# Fitting a nanobody to the helices of a DUF2017 protein

A surface that mixes oily and charged side chains poses a chemical problem for a binder. The nonpolar groups reward being covered, while the charged groups are costly to take out of water unless they find a partner. The site considered here, on a DUF2017 domain-containing protein from Verrucomicrobiae, is of this kind. It is mostly helical, with leucines, isoleucine and tryptophan alongside arginines, lysine and glutamate.

The target, possibly one domain of a larger protein: MKARRLDDGGMSVILDQREWRIFSALLAQYASGLDRPPPPSHSSKDPLIEESNTWLREMQATHRQNLVKRAATWLETGSSSSTEDSSQKMLRLSGHDVEWMLQVFNDLRVSHWMLLGCPNEVDLKGEKWTEAQLPSVWSMGLCGMFQSLLLQALNGSGKPGDPSGDELTP

The starting nanobody (VHH): QVQLQESGGGLVQPGGSLRLSCAASGDADNILVLGWYRQSPGKQRELVATIMYDDEKSHVYSVKGRFTISRENAKNAWYLQMNSLKPEDTGVYYCHAFTLTGEQSWGQGTQVTVSS

In silico complex, binder last:
Amino acid sequence: MKARRLDDGGMSVILDQREWRIFSALLAQYASGLDRPPPPSHSSKDPLIEESNTWLREMQATHRQNLVKRAATWLETGSSSSTEDSSQKMLRLSGHDVEWMLQVFNDLRVSHWMLLGCPNEVDLKGEKWTEAQLPSVWSMGLCGMFQSLLLQALNGSGKPGDPSGDELTP
Amino acid sequence: QVQLQESGGGLVQPGGSLRLSCAASGDADNILVLGWYRQSPGKQRELVATIMYDDEKSHVYSVKGRFTISRENAKNAWYLQMNSLKPEDTGVYYCHAFTLTGEQSWGQGTQVTVSS
């Protein structure tokens, strides 16, 4: 799979059929909603700190709902960058698409990490995982794969503040 | 959905070999990870080996060098080659699929007994 930054701040992403199915399935998993365990952070008995924590949780819930809606909408209407090649799928992502997709993959990874019990280290190929934990471990690996793809294209297209990377298409 | 069927279990002497097969039907192209699990008498089911959609393999320490997971792409079939079998390898062996949709499928299991 490949990704390349475009002149308009968007991105071209080339996936084979299996990679496309994985990519779209991860977005569909997110669009169906997440059952997220409580964060590892602690409640405070200070009423002022607890009020701030409640407000932050509400803001985070609202932001997540917006991401869920973006993923669902994109799967229904925005994934139309189908190519003629049956072996490859070419996606044209706007800069806004890349931004929210990175947040979706990150939130999906964090949600699975929380389901694993917030481990200090996640060895995605390790043997210490129970059968109930393995789906989350594999989902984290797949999300990380697509995050790395998008981030490498953003970084490989240029240094911070450089719009003229070699991977840009005229 | 994916349906899985194991075969190749049986009775074997210590030091012997068996080859387990897992045949997939239905939406088998959706399989991201196929795993072999075993349940020894009186224990919980445990992972033995996995193979990813890109052929990356992993084996638990207790079977490393003795067991090998593999797949046959053309037949939607996966294998567990078990060599140098020990009595502690006795149990029911299950194949398991994790799919693109996040769904899991289990086979019915095949009995492996290692006994003199």
């Amino acid at each position: 799979m490949k990704a390349r930054r475009l002149d308009d701040g968007g991105m071209s992403v080339i996936l084979d059929q299996r990679e496309w199915r994985i990519f779209s399935a991860l977005l569909a998993q997110y669009a169906s909603g997440l059952d997220r365990p409580p964060p590892p952070s602690h409640s405070s008995k200070d009423p002022l700190i607890e009020e701030s924590n409640t407000w932050l949780r509400e803001m985070q819930a609202t932001h997540r709902q917006n991401l869920v809606k973006r993923a669902a909408t994109w799967l229904e209407t925005g994934s139309s960058s189908s190519t003629e090649d049956s072996s490859q799928k070419m996606l044209r992502l706007s800069g806004h698409d890349v931004e929210w997709m990175l947040q979706v993959f990150n939130d999906l990874r964090v949600s699975h990490w929380m389901l694993l019990g917030c481990p200090n280290e996640v060895d995605l190929k390790g043997e210490k995982w129970t059968e109930a934990q393995l789906p989350s471990v594999w989902s984290m690996g797949l999300c990380g794969m697509f995050q790395s793809l998008l981030l490498q294209a953003l970084n490989g297209s240029g240094k911070p503040g450089d719009p003229s990377g070699d991977e840009l298409t005229p | 959905q994916v349906q899985l069927q194991e075969s190749g279990g049986g009775l074997v002497q210590p030091g012997g070999s068996l080859r387990l097969s897992c045949a997939a039907s239905g939406d088998a192209d959706n399989i991201l990870v196929l795993g072999w699990y075993r349940q020894s008498p009186g224990k919980q089911r445990e992972l033995v080996a996995t193979i990813m959609y890109d052929d990356e393999k992993s084996h638990v320490y207790s079977v490393k060098g003795r067991f090998t997971i593999s797949r046959e792409n053309a037949k939607n079939a996966w294998y567990l080659q078990m060599n140098s079998l020990k009595p502690e390898d006795t149990g029911v062996y299950y194949c398991h699929a994790f799919t693109l949709t996040g769904e899991q499928s289990w086979g019915q299991g095949t009995q492996v007994t290692v006994s003199s």

Every structure and binding effect described here is a computer prediction, with nothing measured. Residues are numbered sequentially along each chain, without an antibody numbering scheme. Each variant is built on the best design so far, called the working design, and compared with it. At the outset this is the starting nanobody, which has no reliably predicted position on the target.

## The CDR2 and CDR3 loops

E56Y replaces a glutamate in the binder's CDR2 with tyrosine, and the predicted effect is negative. The substitution trades a charge for an aromatic ring, but the nanobody finds no dependable placement with either residue. There are therefore no trustworthy contacts to explain the result, and Glu56 stays.

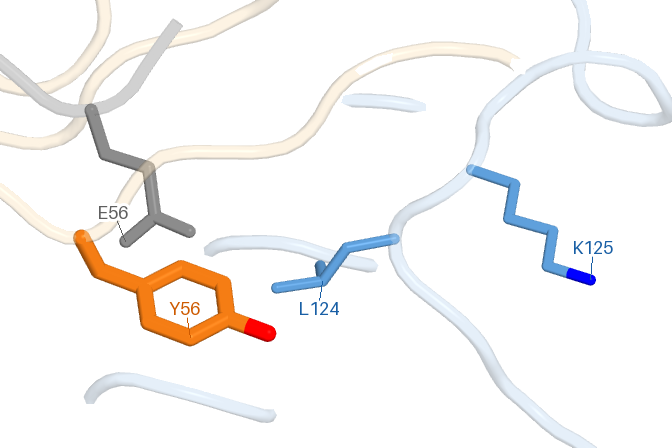
E56Y near the target's Leu124 and Lys125, with the old side chain in gray, the new one in orange and target residues in blue. Here and below, any dashes link polar atoms that lie close in one sampled model; the text counts only contacts that most of the models share.

G102L, in CDR3, has a positive predicted effect. The nanobody now takes up a defined position, with its Leu102 resting against the target's Leu26 and Gln29. Glycine has no side chain to offer and leaves a loop flexible, so leucine plausibly helps both by supplying nonpolar surface and by restraining the backbone. This variant becomes the working design.

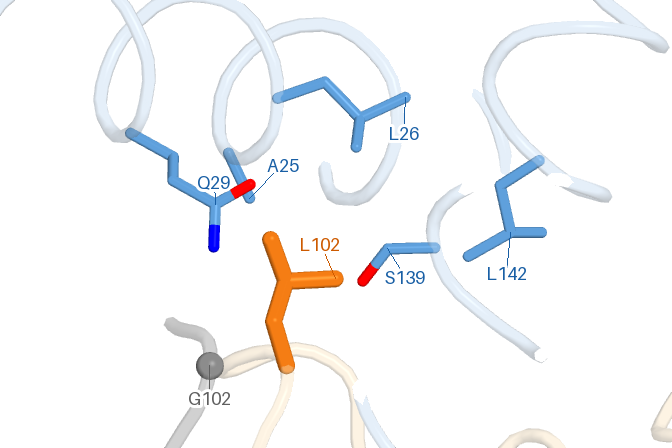
G102L with the target's Ala25, Leu26, Gln29, Ser139 and Leu142.

For M52W, in CDR2, the prediction is negative. The binder's Met52 only grazes the target's Trp138, and with tryptophan in its place the model no longer settles on a binding mode. A light contact can look like room to grow, but a rigid double ring may not fit where a slender, flexible methionine does.

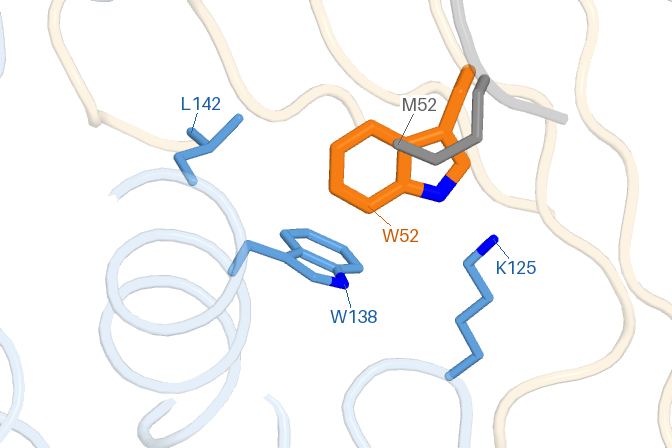
M52W beside the target's Lys125, Trp138 and Leu142.

F98Y adds a hydroxyl to a CDR3 ring, with a negative predicted effect. The binder's Phe98 lies against the target's Pro135, Trp138 and Leu142, whereas the tyrosine variant cannot be placed with confidence. These neighbors are largely nonpolar, so the hydroxyl may crowd them or be buried without a hydrogen-bond partner. The working design keeps phenylalanine.

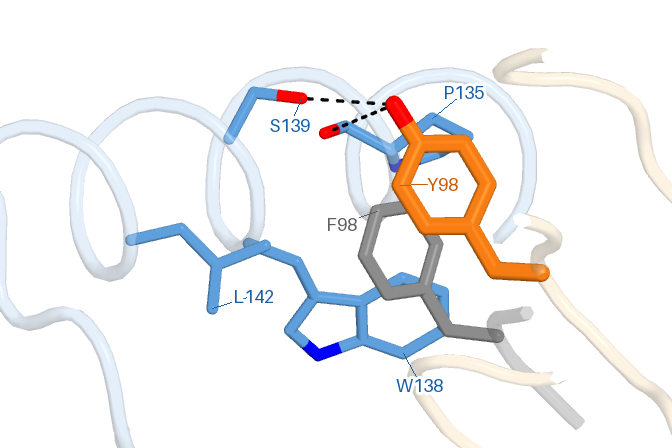
F98Y among the target's Pro135, Trp138, Ser139 and Leu142.

## CDR1 and CDR2 opposite the arginines and Trp138

L32Y+Y53W changes CDR1 and CDR2 together, and the predicted effect is strongly positive. The binder's Leu32 touches the target's Arg18 and Ile22, while its replacement, Tyr32, spans Ile22 and Leu142, linking two helical stretches of the target. At binder position 53, tryptophan keeps the contact that tyrosine makes with Arg18 and offers a broader ring, a generally good partner for arginine's flat, charged end.

Elsewhere, the binder's Leu100 gains a contact with the target's Arg18, and the binder's Arg71 is no longer close to that like charge. Any of these changes could contribute, and the gain cannot be assigned to either substitution alone. Both join Leu102 in the working design.

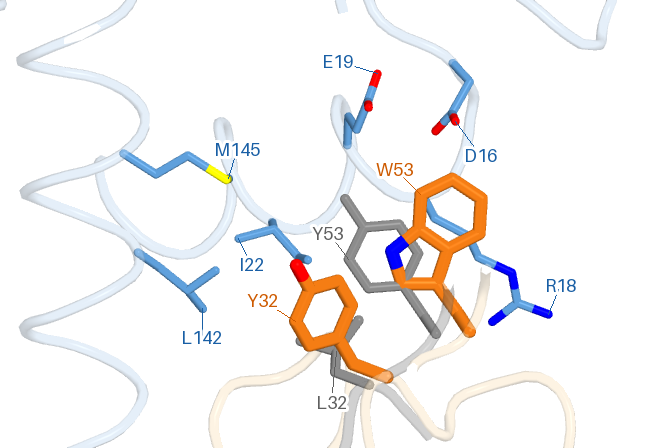
L32Y+Y53W with nearby target residues, including Arg18, Ile22, Leu142 and Met145.

M52W is tried again on this new background, where its predicted effect is strongly negative. The binder's Met52 now sits properly against the target's Trp138, and replacing it leaves the complex without a reliable arrangement. The larger ring probably disturbs a fit that methionine already makes.

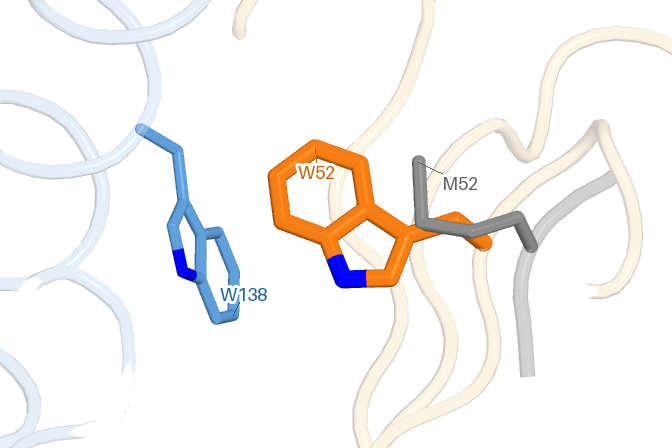
M52W next to the target's Trp138.

With N30K, in CDR1, comes a large negative predicted effect. The binder's Asn30 forms a hydrogen bond to the target's Arg21, and the lysine variant has no well-defined placement. Asparagine's side-chain oxygen can accept a hydrogen bond from arginine. Lysine cannot, and it also brings a positive charge toward a positive partner, which offers a likely explanation.

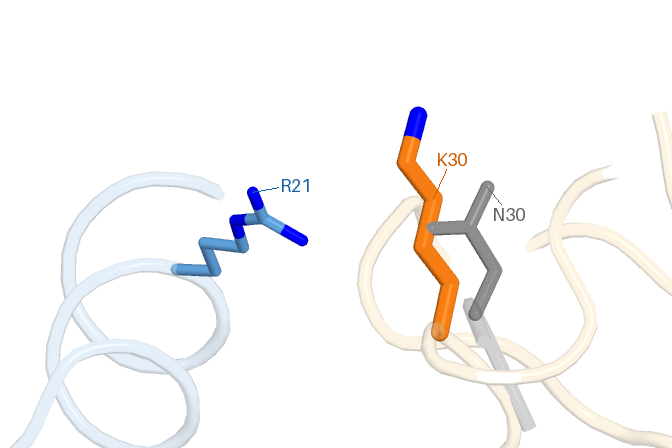
N30K facing the target's Arg21.

The predicted effect of W53I is also strongly negative. The binder's Trp53 lies against the target's Arg18, but with isoleucine the model cannot position the nanobody dependably. Isoleucine is hydrophobic too, so oiliness alone seems insufficient here. It lacks the flat aromatic face that can attract an arginine through a cation–π interaction.

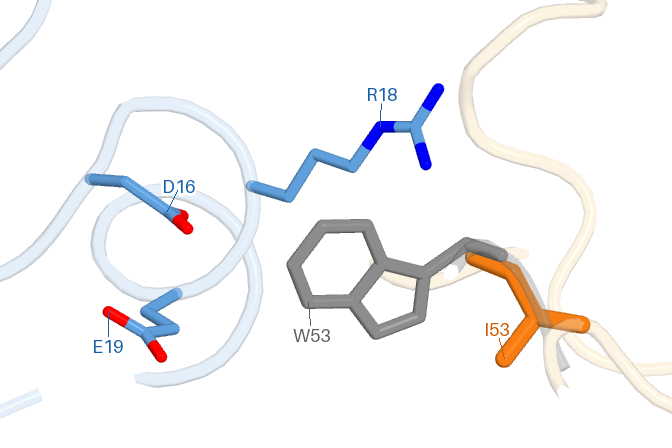
W53I near the target's Asp16, Arg18 and Glu19.

## The loops across Arg18, Ile22 and Trp138

M52W+L100T pairs the CDR2 tryptophan with a threonine in CDR3, and the predicted effect is negative. This time the complex holds a defined shape. The binder's Trp52 reaches the target's Leu142 as well as Trp138, while Thr100 keeps leucine's contacts with the target's Arg18 and Arg21 but loses Ile22. The binder's Tyr32 also picks up Arg18, and its Thr50 meets Trp138.

The new contacts do not explain the poorer result, which shows that touching more of the target need not mean fitting it better. The setback is smaller than with M52W alone on the same background, suggesting that threonine offsets part of the cost. The pair is not kept.

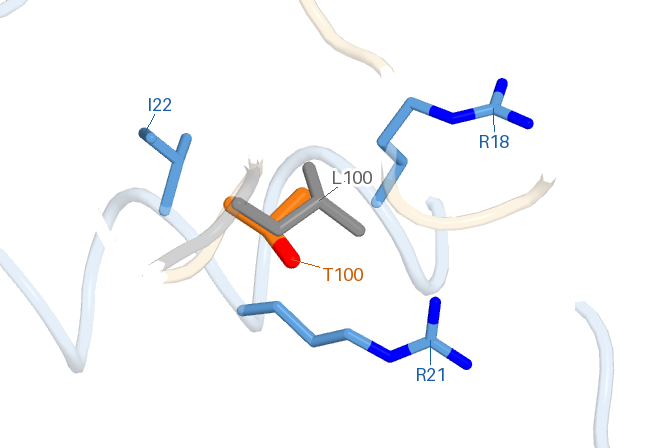
The L100T substitution of this pair, with the target's Arg18, Arg21 and Ile22.

W53A cuts the CDR2 ring back to a methyl group, for a strongly negative predicted effect. The binder's Ala53 still touches the target's Arg18, but the surrounding interface shifts. The binder's Arg71 again comes close to Arg18, and Met52 loses the target's Trp138. In CDR3, His96 moves from the target's Leu134 to Trp138, and Gln104 loses its hydrogen bond to the backbone of the target's Glu131.

Taken with the isoleucine result, this suggests that a large aromatic at position 53 helps set the orientation of the whole nanobody. Trp53 remains.

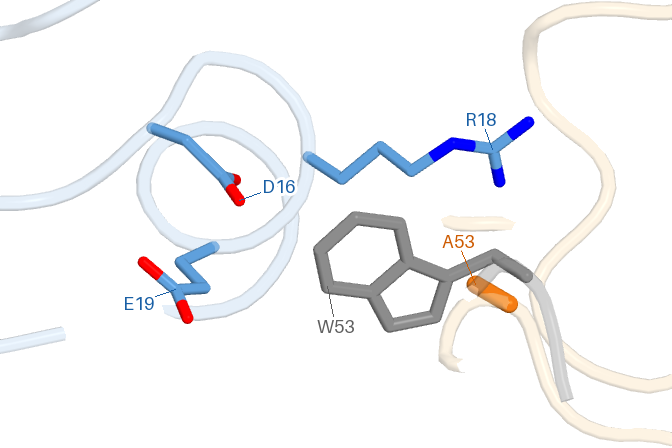
W53A with the target's Asp16, Arg18 and Glu19.

For Y32D+T50Y, spanning CDR1 and CDR2, the predicted effect is negative and large. In the working design, Tyr32 covers the target's Ile22 and Leu142 and Thr50 just brushes Trp138, whereas the variant has no trustworthy binding mode. Aspartate could be placing a charge against nonpolar residues, or the new tyrosine could be crowding Trp138. Because the substitutions arrive together, their effects cannot be separated.

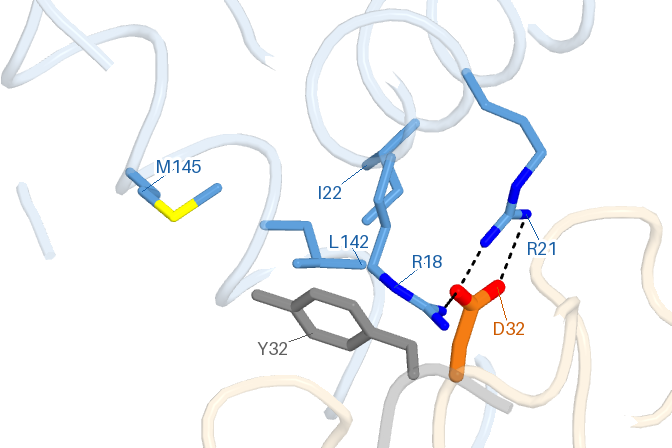
The Y32D substitution of this pair, with target residues including Arg18, Arg21, Ile22 and Leu142.

L100T on its own gives a positive predicted effect. The binder's Thr100 touches the target's Arg18, Arg21 and Ile22, just as leucine does, so the contacts do not account for the gain. One possibility is that a smaller, partly polar side chain sits more comfortably beside the arginines while its methyl group still suits isoleucine. The result also points to Trp52 as the liability in M52W+L100T. Thr100 is carried into the working design.

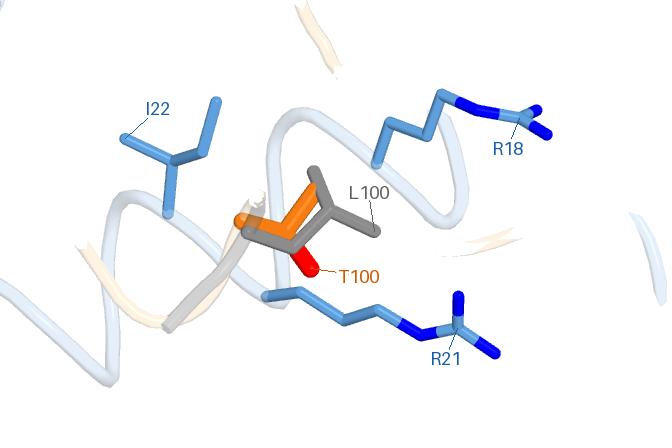
L100T against the target's Arg18, Arg21 and Ile22.

## Around Lys125 and the helical face

S58Y, in CDR2, is essentially neutral in its predicted effect. The binder's Ser58 has no lasting contact with the target, while tyrosine reaches the target's Lys125. A contact with a flexible lysine may be worth little, since holding that side chain still has its own cost. The working design retains serine.

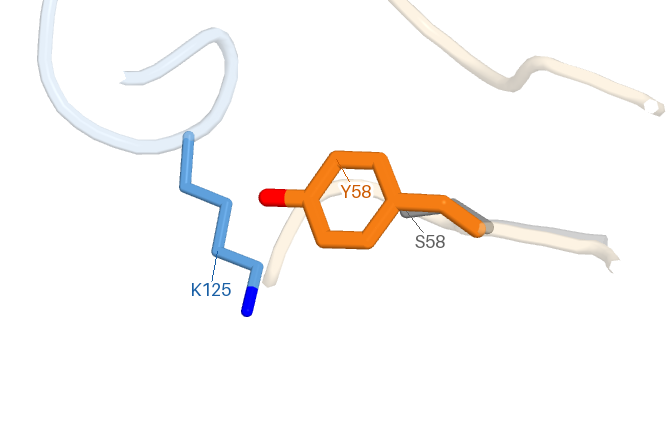
S58Y beside the target's Lys125.

T100I produces a strongly negative predicted effect. The binder's Thr100 nestles against the target's Arg18, Arg21 and Ile22, and with isoleucine no reliable complex emerges. Size or hydrophobicity alone is an unlikely cause, because leucine supports a defined complex here. Branching next to the backbone cannot be the whole answer either, since threonine shares it. The site may be unable to take that branching combined with extra nonpolar bulk.

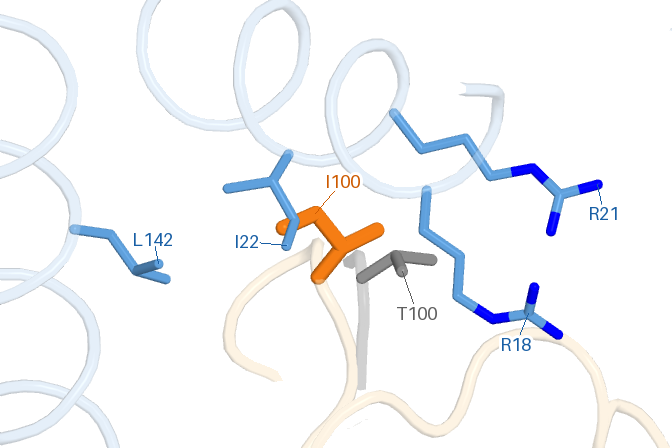
T100I laid onto the working design's pose, with the target's Arg18, Arg21, Ile22 and Leu142.

Shortening another CDR3 side chain with L102V has a large negative predicted effect. The binder's Leu102 fits against the target's Ala25, Leu26 and Gln29, while the valine variant has no dependable placement. The designs with glycine here lack one too, which suggests that this position needs leucine's reach to meet the helix.

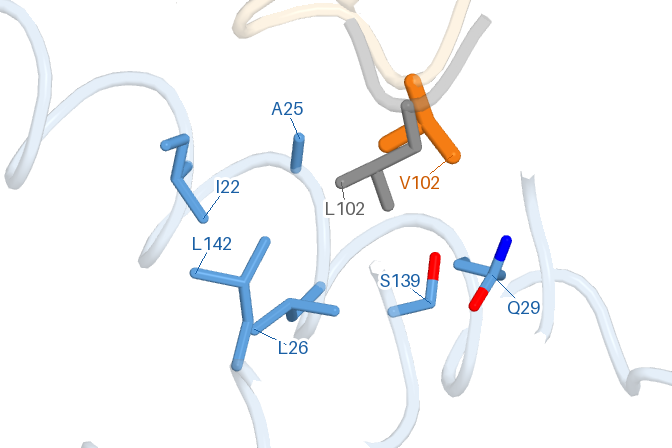
L102V laid onto the working design's pose, with target residues including Ala25, Leu26 and Gln29.

The prediction for Y32R+M52Q is strongly negative. The binder's Tyr32 and Met52 together cover the target's Ile22, Leu142 and Trp138, and without them the model cannot seat the nanobody. Both replacements bring more polar groups to a nonpolar surface, and the new arginine may also be repelled by the target's Arg18 and Arg21. Either substitution, or both, could be responsible.

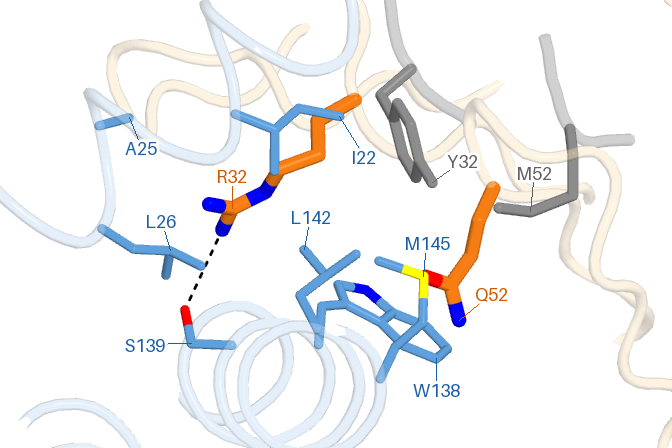
Y32R+M52Q with target residues including Ile22, Trp138, Leu142 and Met145.

F98L, in CDR3, carries a strongly negative predicted effect. The binder's Phe98 touches the target's Pro135, Trp138 and Leu142, but leucine keeps only Trp138, and the binder's Leu102 also loses the target's Gln29. Leucine appears too small to fill this space. Since tyrosine also fares poorly, the position seems to want both the breadth of a ring and a nonpolar tip.

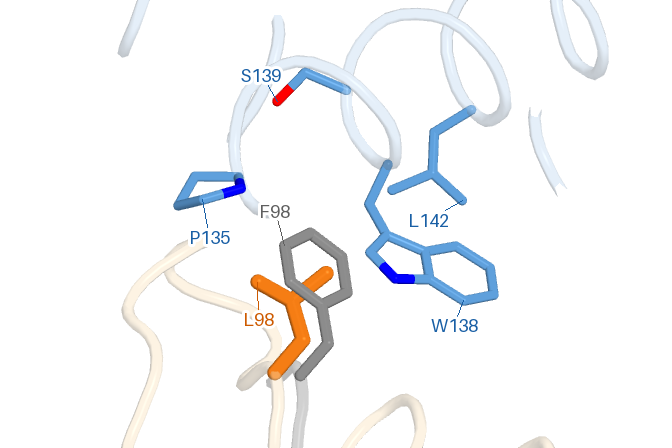
F98L among the target's Pro135, Trp138, Ser139 and Leu142.

## The whole interface

The best design overall carries L32Y+Y53W+L100T+G102L. Its predicted effect relative to the start is strongly positive, and its interface is modelled with confidence.

Its sequence is: QVQLQESGGGLVQPGGSLRLSCAASGDADNIYVLGWYRQSPGKQRELVATIMWDDEKSHVYSVKGRFTISRENAKNAWYLQMNSLKPEDTGVYYCHAFTTTLEQSWGQGTQVTVSS

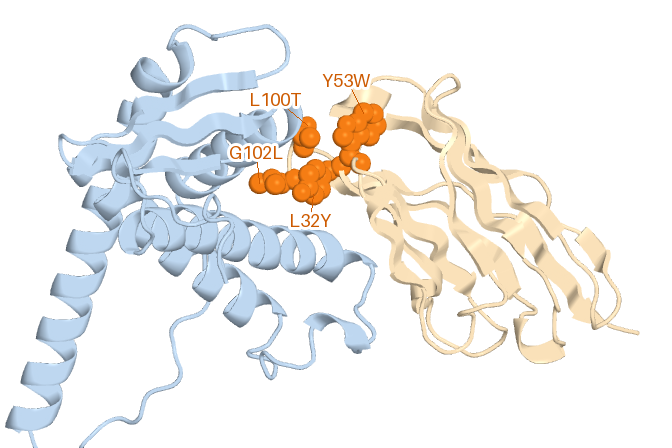
The final complex, with the target in pale blue, the binder in pale orange and the side chains that differ from the start as orange spheres.

On the nonpolar part of the target, the predictions favor closely fitted side chains. The binder's Phe98 covers Pro135, Trp138 and Leu142, and its Tyr32 bridges Ile22 and Leu142. The binder's flexible Met52 rests on Trp138, as does its Val33, while Leu102 extends to Ala25, Leu26 and Gln29.

At the target's arginines, the predictions favor a broad aromatic at binder position 53 against Arg18, a neutral hydrogen-bond partner such as Asn30 for Arg21, and a compact threonine at position 100. The backbone of the binder's Asp29 adds a hydrogen bond to Arg18.

The rest of the modelled interface is untested by substitution. The binder's Tyr37, His96 and Trp106 gather on the target's Leu134, and its Gln104 touches Pro135 and hydrogen-bonds to the backbone of Glu131. In the framework, Arg45 and Glu46 form salt bridges with the target's Glu131 and Lys128, respectively.

The predictions argue against tryptophan at binder position 52, small or aliphatic residues at 53, tyrosine or leucine at 98, isoleucine at 100, and anything as short as valine at 102. They also disfavor positive charge facing the target's arginines and, less certainly, charged residues over its nonpolar patch. Overall, they favor side chains that match the shape and polarity of each spot over those that simply reach more of the target.